Mutating a minibinder against an HPt domain-containing protein

The only tyrosine in this target sequence sits on a helix, among a mixture of hydrophobic residues, glutamines and glutamates. The target is an HPt domain-containing protein from Gammaproteobacteria, or possibly one domain of it, and the binder is a 76-residue minibinder. All structures and binding outcomes here are computed, and none has been measured.

Target: MANSAVTPTLDIQMLAHLEKTVGHEIIQFVIQQFLEYAPQQLQALQNSLKNSDLETLSQQAHQFKGESLQIGANQLGSLCDQLENFAEAGQLEAASAHLVKLEPEILRLKAALSQVNNDD

Starting binder: MSEFLLRLDDDDEEAVEEAIDFLRKFLRYIRRKRGGEPVDDEEFEEFEAFRNSPNMGSDIIFILRKIMRIIARRRQ

Here is the predicted structure of the unmutated complex.
């Protein structure tokens, strides 16, 4: 059976290119700030779902998708894209069930970044 | 802070270099403060205001986005 393409948790080549431009310390700081920022974004998404505010949910998911992709967090970006799609389709229960996937992916991203740091 | 972010909208390479320089200085400030070292009052005010800004995280990500555009353009 052919393997499907797997969306990686972190695009390491993209981070290596950024590191050459800005230096290791800035990349580490930026990634650390993103990981501290991500729980706030998750909470904002949860609040919009709780309020049944699908328009705000869609906007927040779109923003978080863009932010995730900018640092190479491609799997988290993909999850945000799917959440945006559920919100735009008016599928509140599907969006709620899907949103629970974001926190584990944020934890996987944190673990992946820790492994990059250990190679130093 | 706000002013060089506005120039980043134009993909201005000088503005990107200024943003990188700002972040490097900000990281030095954070390290010195964690180490208990005295910092220059004028430098301290600017970086402490940024550190306490509710927009710090999104501003840093915005700067990163612009850096990526410059990297992509240089490869063409």
């Amino acid at each position: 059976m052919a393997n499907s393409a797997v969306t990686p948790t972190l695009d390491i080549q993209m981070l290596a290119h950024l590191e050459k431009t800005v230096g290791h310390e800035i990349i580490q700081f930026v990634i650390q700030q993103f990981l501290e920022y991500a729980p706030q974004q998750l909470q904002a998404l949860q609040n919009s779902l709780k309020n049944s505010d699908l328009e705000t949910l869609s906007q927040q998911a779109h923003q978080f998708k863009g932010e995730s992709l900018q640092i190479g967090a491609n799997q988290l970006g993909s999850l945000c894209d799917q959440l945006e799609n559920f919100a735009e389709a008016g599928q509140l229960e599907a969006a709620s069930a899907h949103l629970v996937k974001l926190e584990p992916e944020i934890l996987r991203l944190k673990a992946a970044l820790s492994q990059v740091n250990n190679d130093d | 802070m706000s002013e060089f972010l506005l120039r980043l909208d134009d993909d201005d390479e000088e503005a990107v270099e200024e943003a990188i320089d700002f972040l490097r200085k900000f990281l030095r400030y954070i390290r010195r403060k964690r180490g208990g070292e005295p910092v220059d009052d004028e430098e301290f005010e600017e970086f402490e205001a940024f550190r306490n800004s509710p927009n710090m995280g999104s501003d840093i990500i915005f700067i990163l986005r612009k850096i990526m555009r410059i990297i992509a353009r240089r490869r063409q």

The starting design has no reliable predicted pose on the target. Each mutant is made from the best design so far and compared with it, and every mutation is in the binder.

Mutant 1 has lysine in place of Arg32 on helix 2 and histidine in place of Arg65 on helix 4. Neither arginine has contacts we can trust. If we introduce both, what we see is steady predicted binding. There is still no dependable pose to interpret, and the starting design stays.

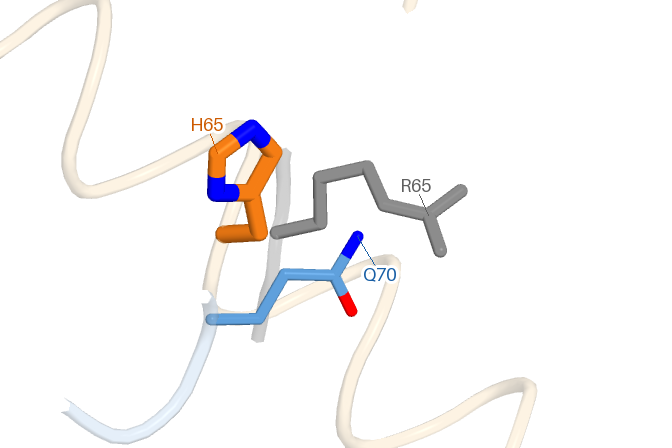
Histidine in place of Arg65 near target Gln70, with the old side chain gray, the new one orange and target residues blue. Dashes in these pictures mark polar contacts in a single prediction; the description keeps to bonds found in a majority of the models.

Mutant 2 has isoleucine in place of Leu27 and lysine in place of Arg32, both on helix 2 and without reliable contacts beforehand. The pair seems to help predicted binding and is carried forward. A pose emerges, with Ile27 against target Glu25, Ile26 and Phe29, while Lys32 makes no consistent contact. That suggests the branched isoleucine suits this patch, although neither mutation is tested alone.

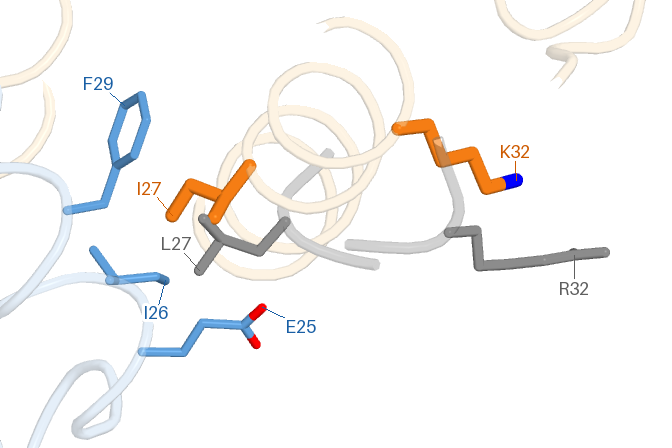
Isoleucine in place of Leu27 and lysine in place of Arg32, with target Glu25, Ile26 and Phe29.

Mutant 3 has serine in place of Ile61 and threonine in place of Arg65. Ile61 rests against target Phe34, Glu67 and Gln70, and Arg65 against Gln70. Our model estimates essentially unchanged binding, so neither is kept. Ser61 only grazes Glu67 and Gln70, Thr65 grazes Gln70, and binder Ile67 takes over from Leu64 at target Val22. The contacts do not explain why thinner packing costs so little.

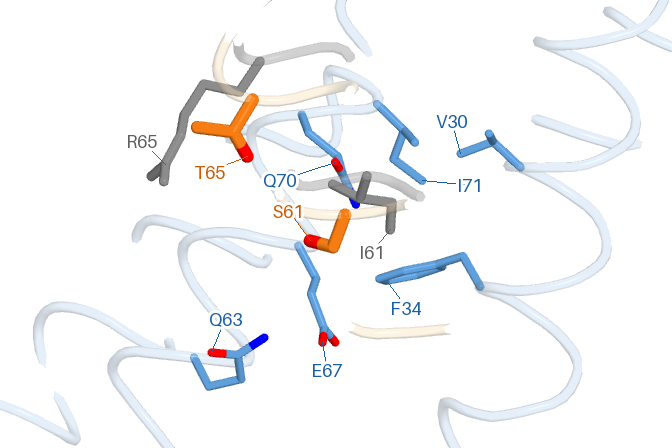
Serine in place of Ile61 and threonine in place of Arg65, with target Phe34, Glu67 and Gln70.

Mutant 4 has leucine in place of Ile30, which touches target Phe29, and arginine in place of Ile61, which touches target Phe34, Glu67 and Gln70. Where these are made, predicted affinity is preserved, and neither is adopted. Leu30 stays on Phe29, while Arg61 forms a salt bridge with Glu67 and a backbone hydrogen bond to Gln70. Binder Ile71 gains target Leu18, but Leu64 and Met68 lose target Val22 and Thr21 respectively, so gains and losses may cancel.

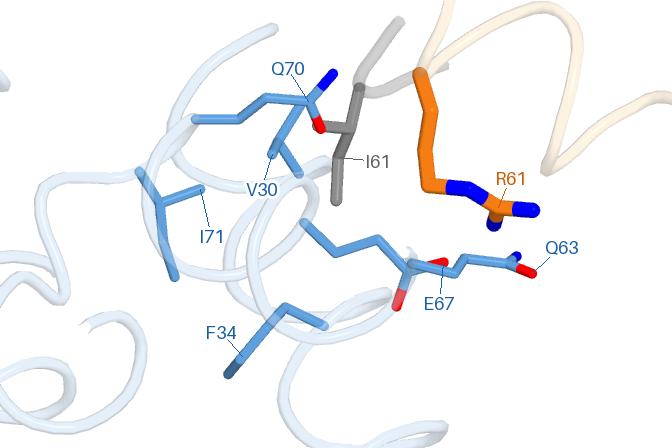
Arginine in place of Ile61, with target Phe34, Glu67 and Gln70.

Mutant 5 has glycine in place of Arg31, which forms a salt bridge with target Glu25, and alanine in place of Leu64, which lies against target Val22 and Val30. If we introduce these, we see looser predicted binding, so both are dropped. The pose becomes uncertain. Alanine may be too short to reach the valines, and glycine may destabilize helix 2, but the effects cannot be separated.

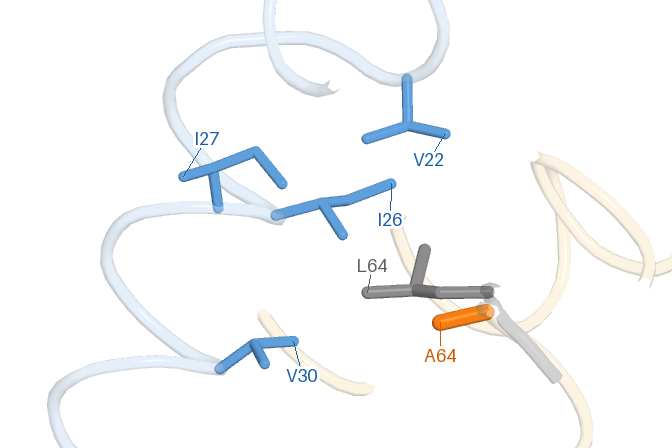
Alanine in place of Leu64, laid onto the earlier design's pose, with target Val22, Ile26, Ile27 and Val30.

Mutant 6 has serine in place of Leu64 and histidine in place of Arg65. The leucine contacts target Val22 and Val30, and the arginine target Gln70. This combination seems to hurt predicted binding and is set aside. No reliable pose remains, plausibly because a small polar serine is a poor partner for the valines.

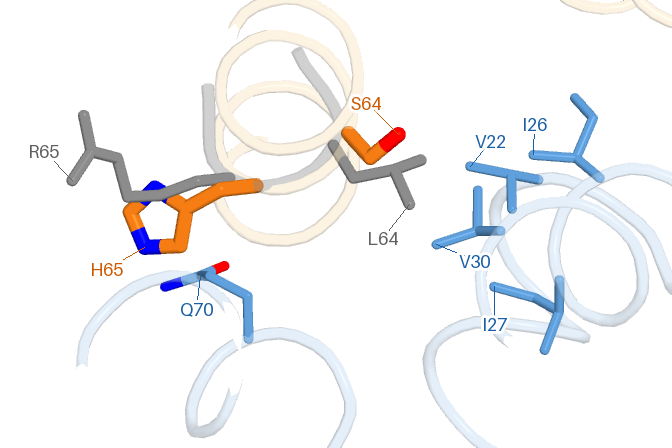
Serine in place of Leu64 and histidine in place of Arg65, laid onto the earlier design's pose, with target Val22, Val30 and Gln70.

Mutant 7 has phenylalanine in place of Ile27, which meets target Glu25, Ile26 and Phe29, and lysine in place of Leu64, which meets target Val22 and Val30. Our model estimates greatly diminished binding, and the pair is discarded. The binder can no longer be placed with confidence. A charge against the valines is probably costly, and the bulky ring may add to the trouble.

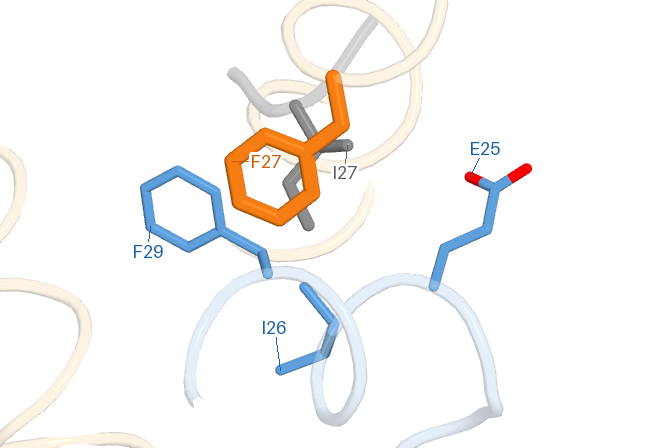
Phenylalanine in place of binder Ile27, with target Glu25, Ile26 and Phe29.

Mutant 8 has tryptophan in place of Ile30, which leans on target Phe29, and serine in place of Met56, which just brushes target Gln33. With these made, computed affinity holds, and the best design so far stands. Trp30 still lies on Phe29, and Ser56 has no lasting contact. Position 30 appears to tolerate very different sizes.

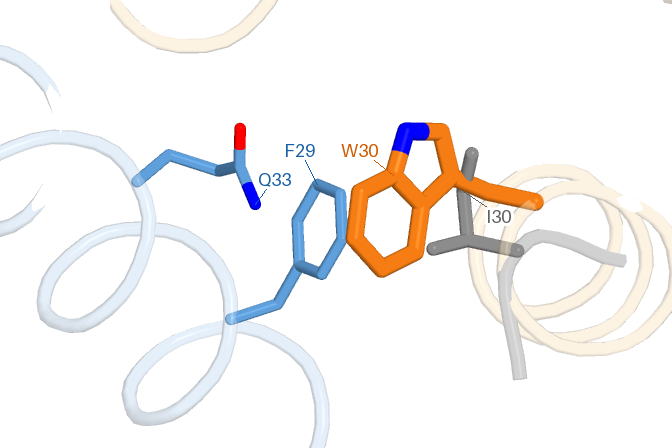
Tryptophan in place of Ile30, with target Phe29 and Gln33.

Mutant 9 has only serine in place of Leu64, the partner of target Val22 and Val30. If we introduce it, modelled binding loosens, so leucine stays. The pose is again unreliable. This isolates position 64: serine alone is enough to do harm, most likely by removing hydrophobic packing.

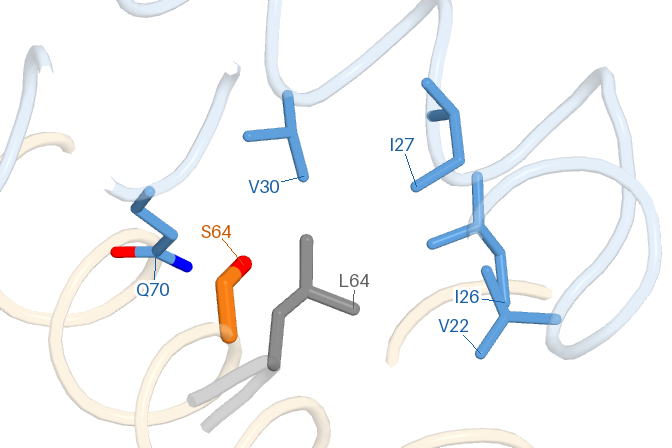
Serine in place of Leu64, with target Val22, Ile26 and Val30.

Mutant 10 has leucine in place of binder Ile71, which sits on helix 4 against target Thr21. It seems not to matter for predicted binding and is not retained. The leucine makes the same contact, so either branching pattern apparently serves here.

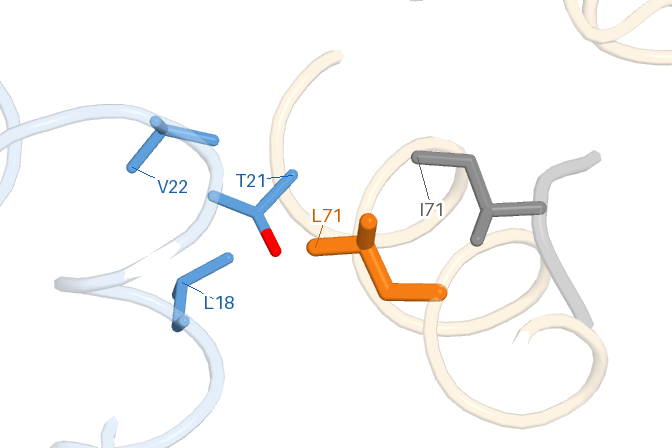
Leucine in place of binder Ile71, with target Leu18, Thr21 and Val22.

Mutant 11 has histidine in place of Arg31, the salt bridge partner of target Glu25, and tyrosine in place of Arg65, which touches target Gln70. Our model estimates no real change in binding, and neither is kept. His31 only skims Glu25, and Tyr65 rests on Gln70. Elsewhere, binder Ile20 gains target Thr21 as Met68 loses it, Arg24 and Leu64 gain target Ile26, and Ile61 loses target Glu67. The salt bridge looks dispensable.

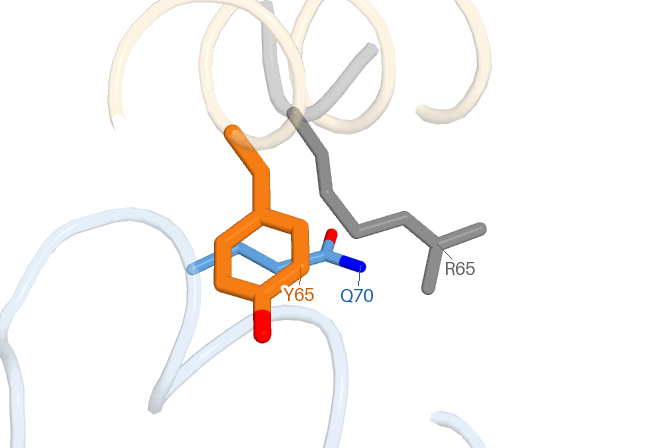
Tyrosine in place of Arg65, with target Gln70.

Mutant 12 has threonine in place of Ile30, which touches target Phe29, and glutamate in place of Arg31, which pairs with target Glu25. Where both are made, predicted affinity climbs, and this becomes the best design so far. Thr30 keeps the Phe29 contact, while Glu31 has no stable partner on the target. The contacts do not explain the gain, and neither mutation can claim it alone.

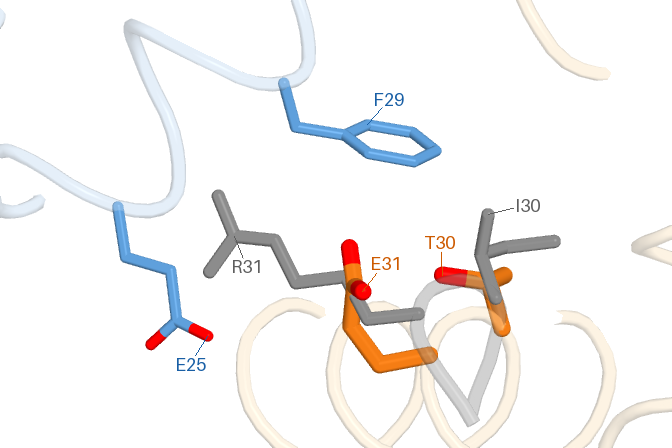
Glutamate in place of Arg31 and threonine in place of Ile30, with target Glu25 and Phe29.

Mutant 13 has histidine in place of Arg34, which brushes target Gln32, and isoleucine in place of Arg65, now only lightly touching target Gly66 and Gln70. If we introduce them, we see weaker predicted binding, so both arginines stay. His34 makes no steady contact, and Ile65 settles against Gln70. Losing arginine's reach or charge might matter, but the contacts give no clear cause.

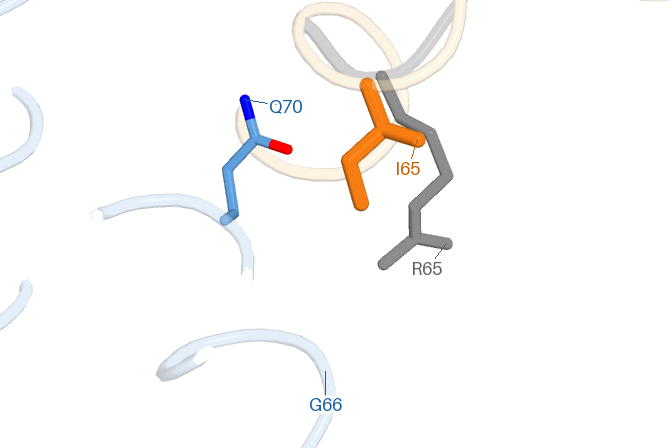
Isoleucine in place of Arg65, with target Gly66 and Gln70.

Mutant 14 has glutamine in place of Leu64, which now contacts target Val22, Val30 and Gln70. This seems to hurt predicted binding severely and is rejected. No trustworthy pose survives. Glutamine is close to leucine in size, so the position probably needs hydrophobic character as well as bulk.

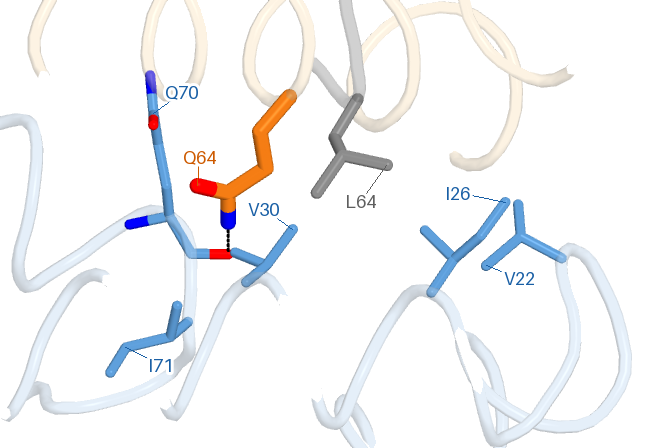
Glutamine in place of Leu64, with target Val22, Val30 and Gln70.

Mutant 15 has methionine in place of Gly57, which has no consistent contact, and leucine in place of Ile60, which touches target Phe29. Our model estimates that these boost binding, and both are carried forward. Met57 reaches target Gln33, Phe34, Tyr37 and Glu67, and Leu60 touches Phe29 and Gln33. Binder Arg34 gains a salt bridge with target Glu36, and Ser58 gains hydrogen bonds to target Gln63 and Glu67, though Ile20 leaves target Val22. Flexible methionine plausibly fills space beside the aromatic rings, but Leu60 may contribute too.

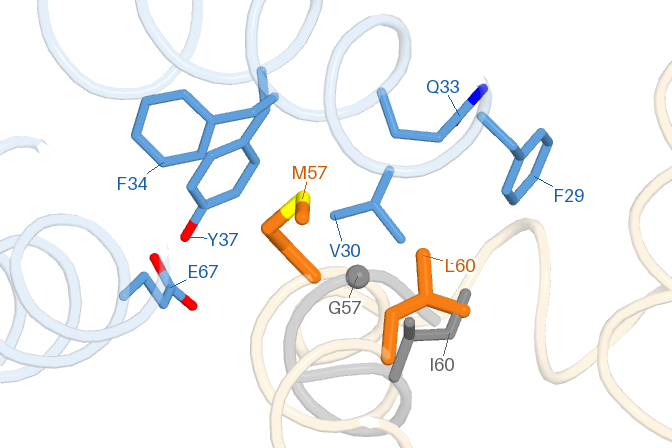
Methionine in place of Gly57 and leucine in place of Ile60, with target Phe29, Gln33, Phe34, Tyr37 and Glu67.

Mutant 16 has leucine in place of Ile61, which lies against target Glu67, Gln70 and Ile71. Where this is made, modelled affinity rises, and the leucine is kept. Leu61 contacts Glu67 and Gln70, while binder Arg65 loses a hydrogen bond to Gln70. Those contacts do not account for the improvement, though leucine's greater preference for helices is one possibility.

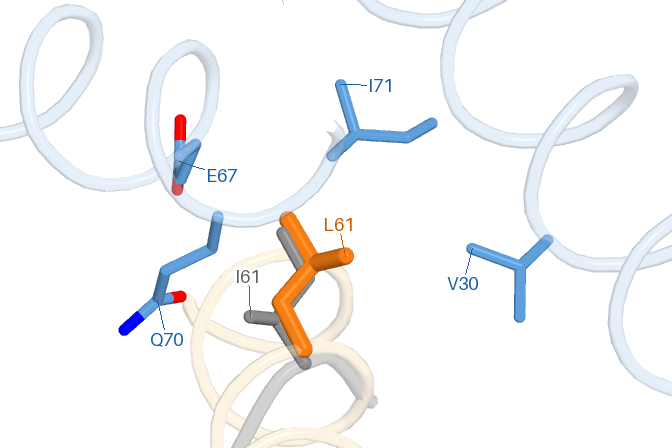
Leucine in place of Ile61, with target Val30, Glu67, Gln70 and Ile71.

Mutant 17 has glycine in place of Ile20, which grazes target Thr21 and Ile26, and tyrosine in place of Leu61, which contacts target Glu67 and Gln70. If we introduce both, predicted binding is far looser, and they are dropped. Gly20 has no steady contact. Tyr61 rests on Gln70 and hydrogen bonds to its backbone, but binder Ser58 loses its hold on target Gln63 and Glu67. The ring may displace this end of helix 4, while glycine may weaken helix 2.

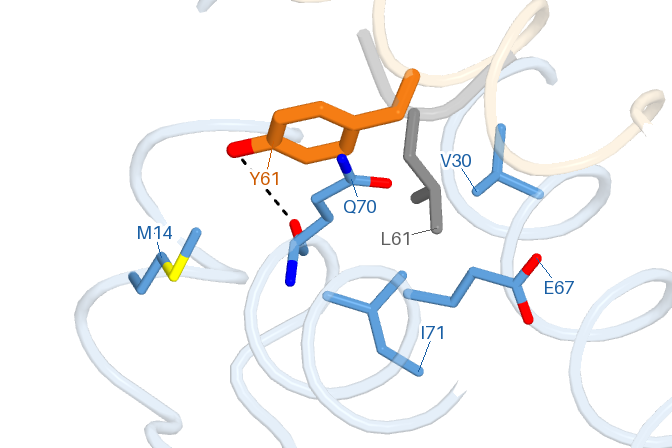
Tyrosine in place of Leu61, with target Met14, Glu67 and Gln70.

Mutant 18 has isoleucine in place of Phe4, on helix 1 with no regular target contact, and histidine in place of Arg65, which rests on target Gln70. The pair seems to help predicted binding and is adopted. Ile4 stays out of the interface, whereas His65 contacts target Met14, Leu18 and Gln70 and hydrogen bonds to the Gln70 backbone. Binder Pro54 also gains a backbone hydrogen bond to target Gln63. Histidine brought no gain in mutants 1 and 6, so any benefit probably depends on its surroundings, and Ile4 could act indirectly.

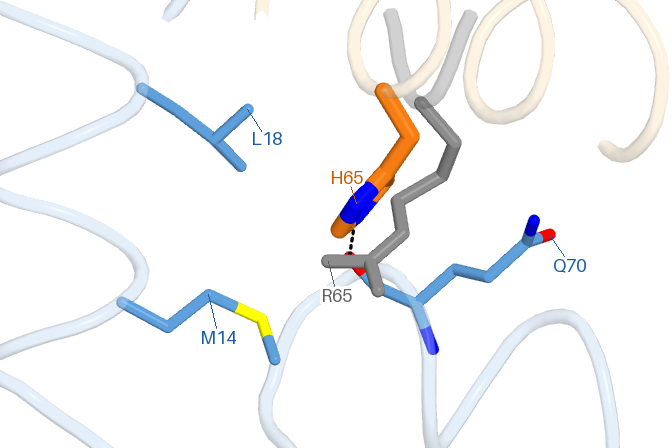
Histidine in place of Arg65, with target Met14, Leu18 and Gln70.

Mutant 19 has tyrosine in place of Ile27, which sits against target Glu25, Ile26 and Phe29, and histidine in place of Phe62, which skims target Gln70. Our model estimates diminished binding, so neither is kept. Tyr27 keeps Glu25 and Phe29 and adds a hydrogen bond to Glu25, but loses Ile26. His62 still only skims Gln70. A ring may fit poorly at position 27, consistent with mutant 7, though both tests include a second mutation.

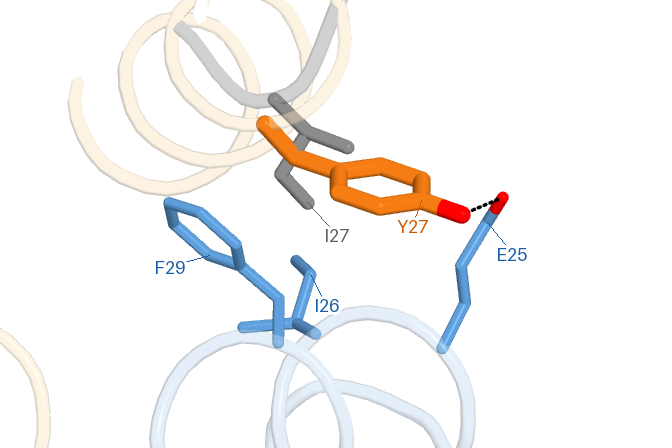
Tyrosine in place of binder Ile27, with target Glu25, Ile26 and Phe29.

The best design overall is mutant 18, which has a confident modelled interface and is predicted to bind far better than the start. Its accumulated mutations give it Ile4, Ile27, Thr30, Glu31, Lys32, Met57, Leu60, Leu61 and His65.

Final binder: MSEILLRLDDDDEEAVEEAIDFLRKFIRYTEKKRGGEPVDDEEFEEFEAFRNSPNMMSDLLFILHKIMRIIARRRQ

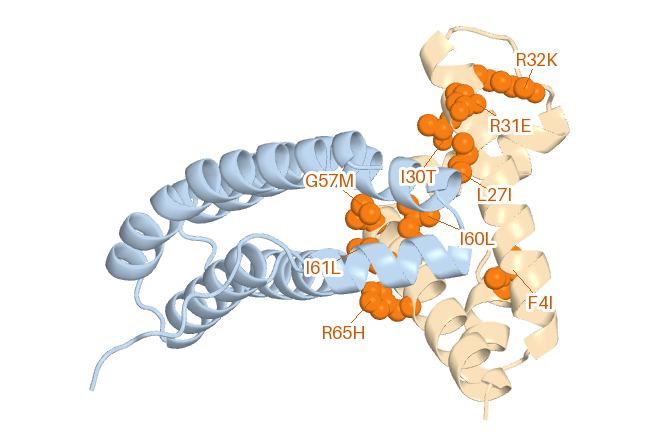
The whole final complex, with the target pale blue, the binder pale orange and side chains that differ from the start as orange spheres.

The predictions favor a binder that lays two largely hydrophobic helical faces against this target. The clearest preference is on helix 4, for leucine at 64 against target Val22 and Val30. Leucine also beats isoleucine at 61, beside target Glu67, Gln70 and Ile71. Methionine at 57, reaching target Phe34 and Tyr37, and histidine at 65, meeting target Met14, Leu18 and Gln70, both look favorable, though each arrived with another mutation. Binder Ser58 supplies hydrogen bonds to target Gln63 and Glu67, while binder Ile67, Met68 and Ile71 extend the packing across target His17, Leu18, Thr21 and Val22.

On helix 2, the favored arrangement has isoleucine at 27, joining binder Leu23, Phe26 and Thr30 to cover target Ile26 and Phe29, with Arg34 paired to target Glu36. Position 30 accepts varied side chains. A salt bridge from position 31 appears unnecessary, since the final design even leaves Glu31 near the like charge of target Glu25.

The predictions argue against small, polar or charged residues at 64. More tentatively, because the evidence comes from paired mutations, they disfavor aromatic rings at 27 or 61 and glycine within helix 2. A new hydrogen bond or salt bridge does not ensure better predicted binding when neighboring contacts are lost along the way.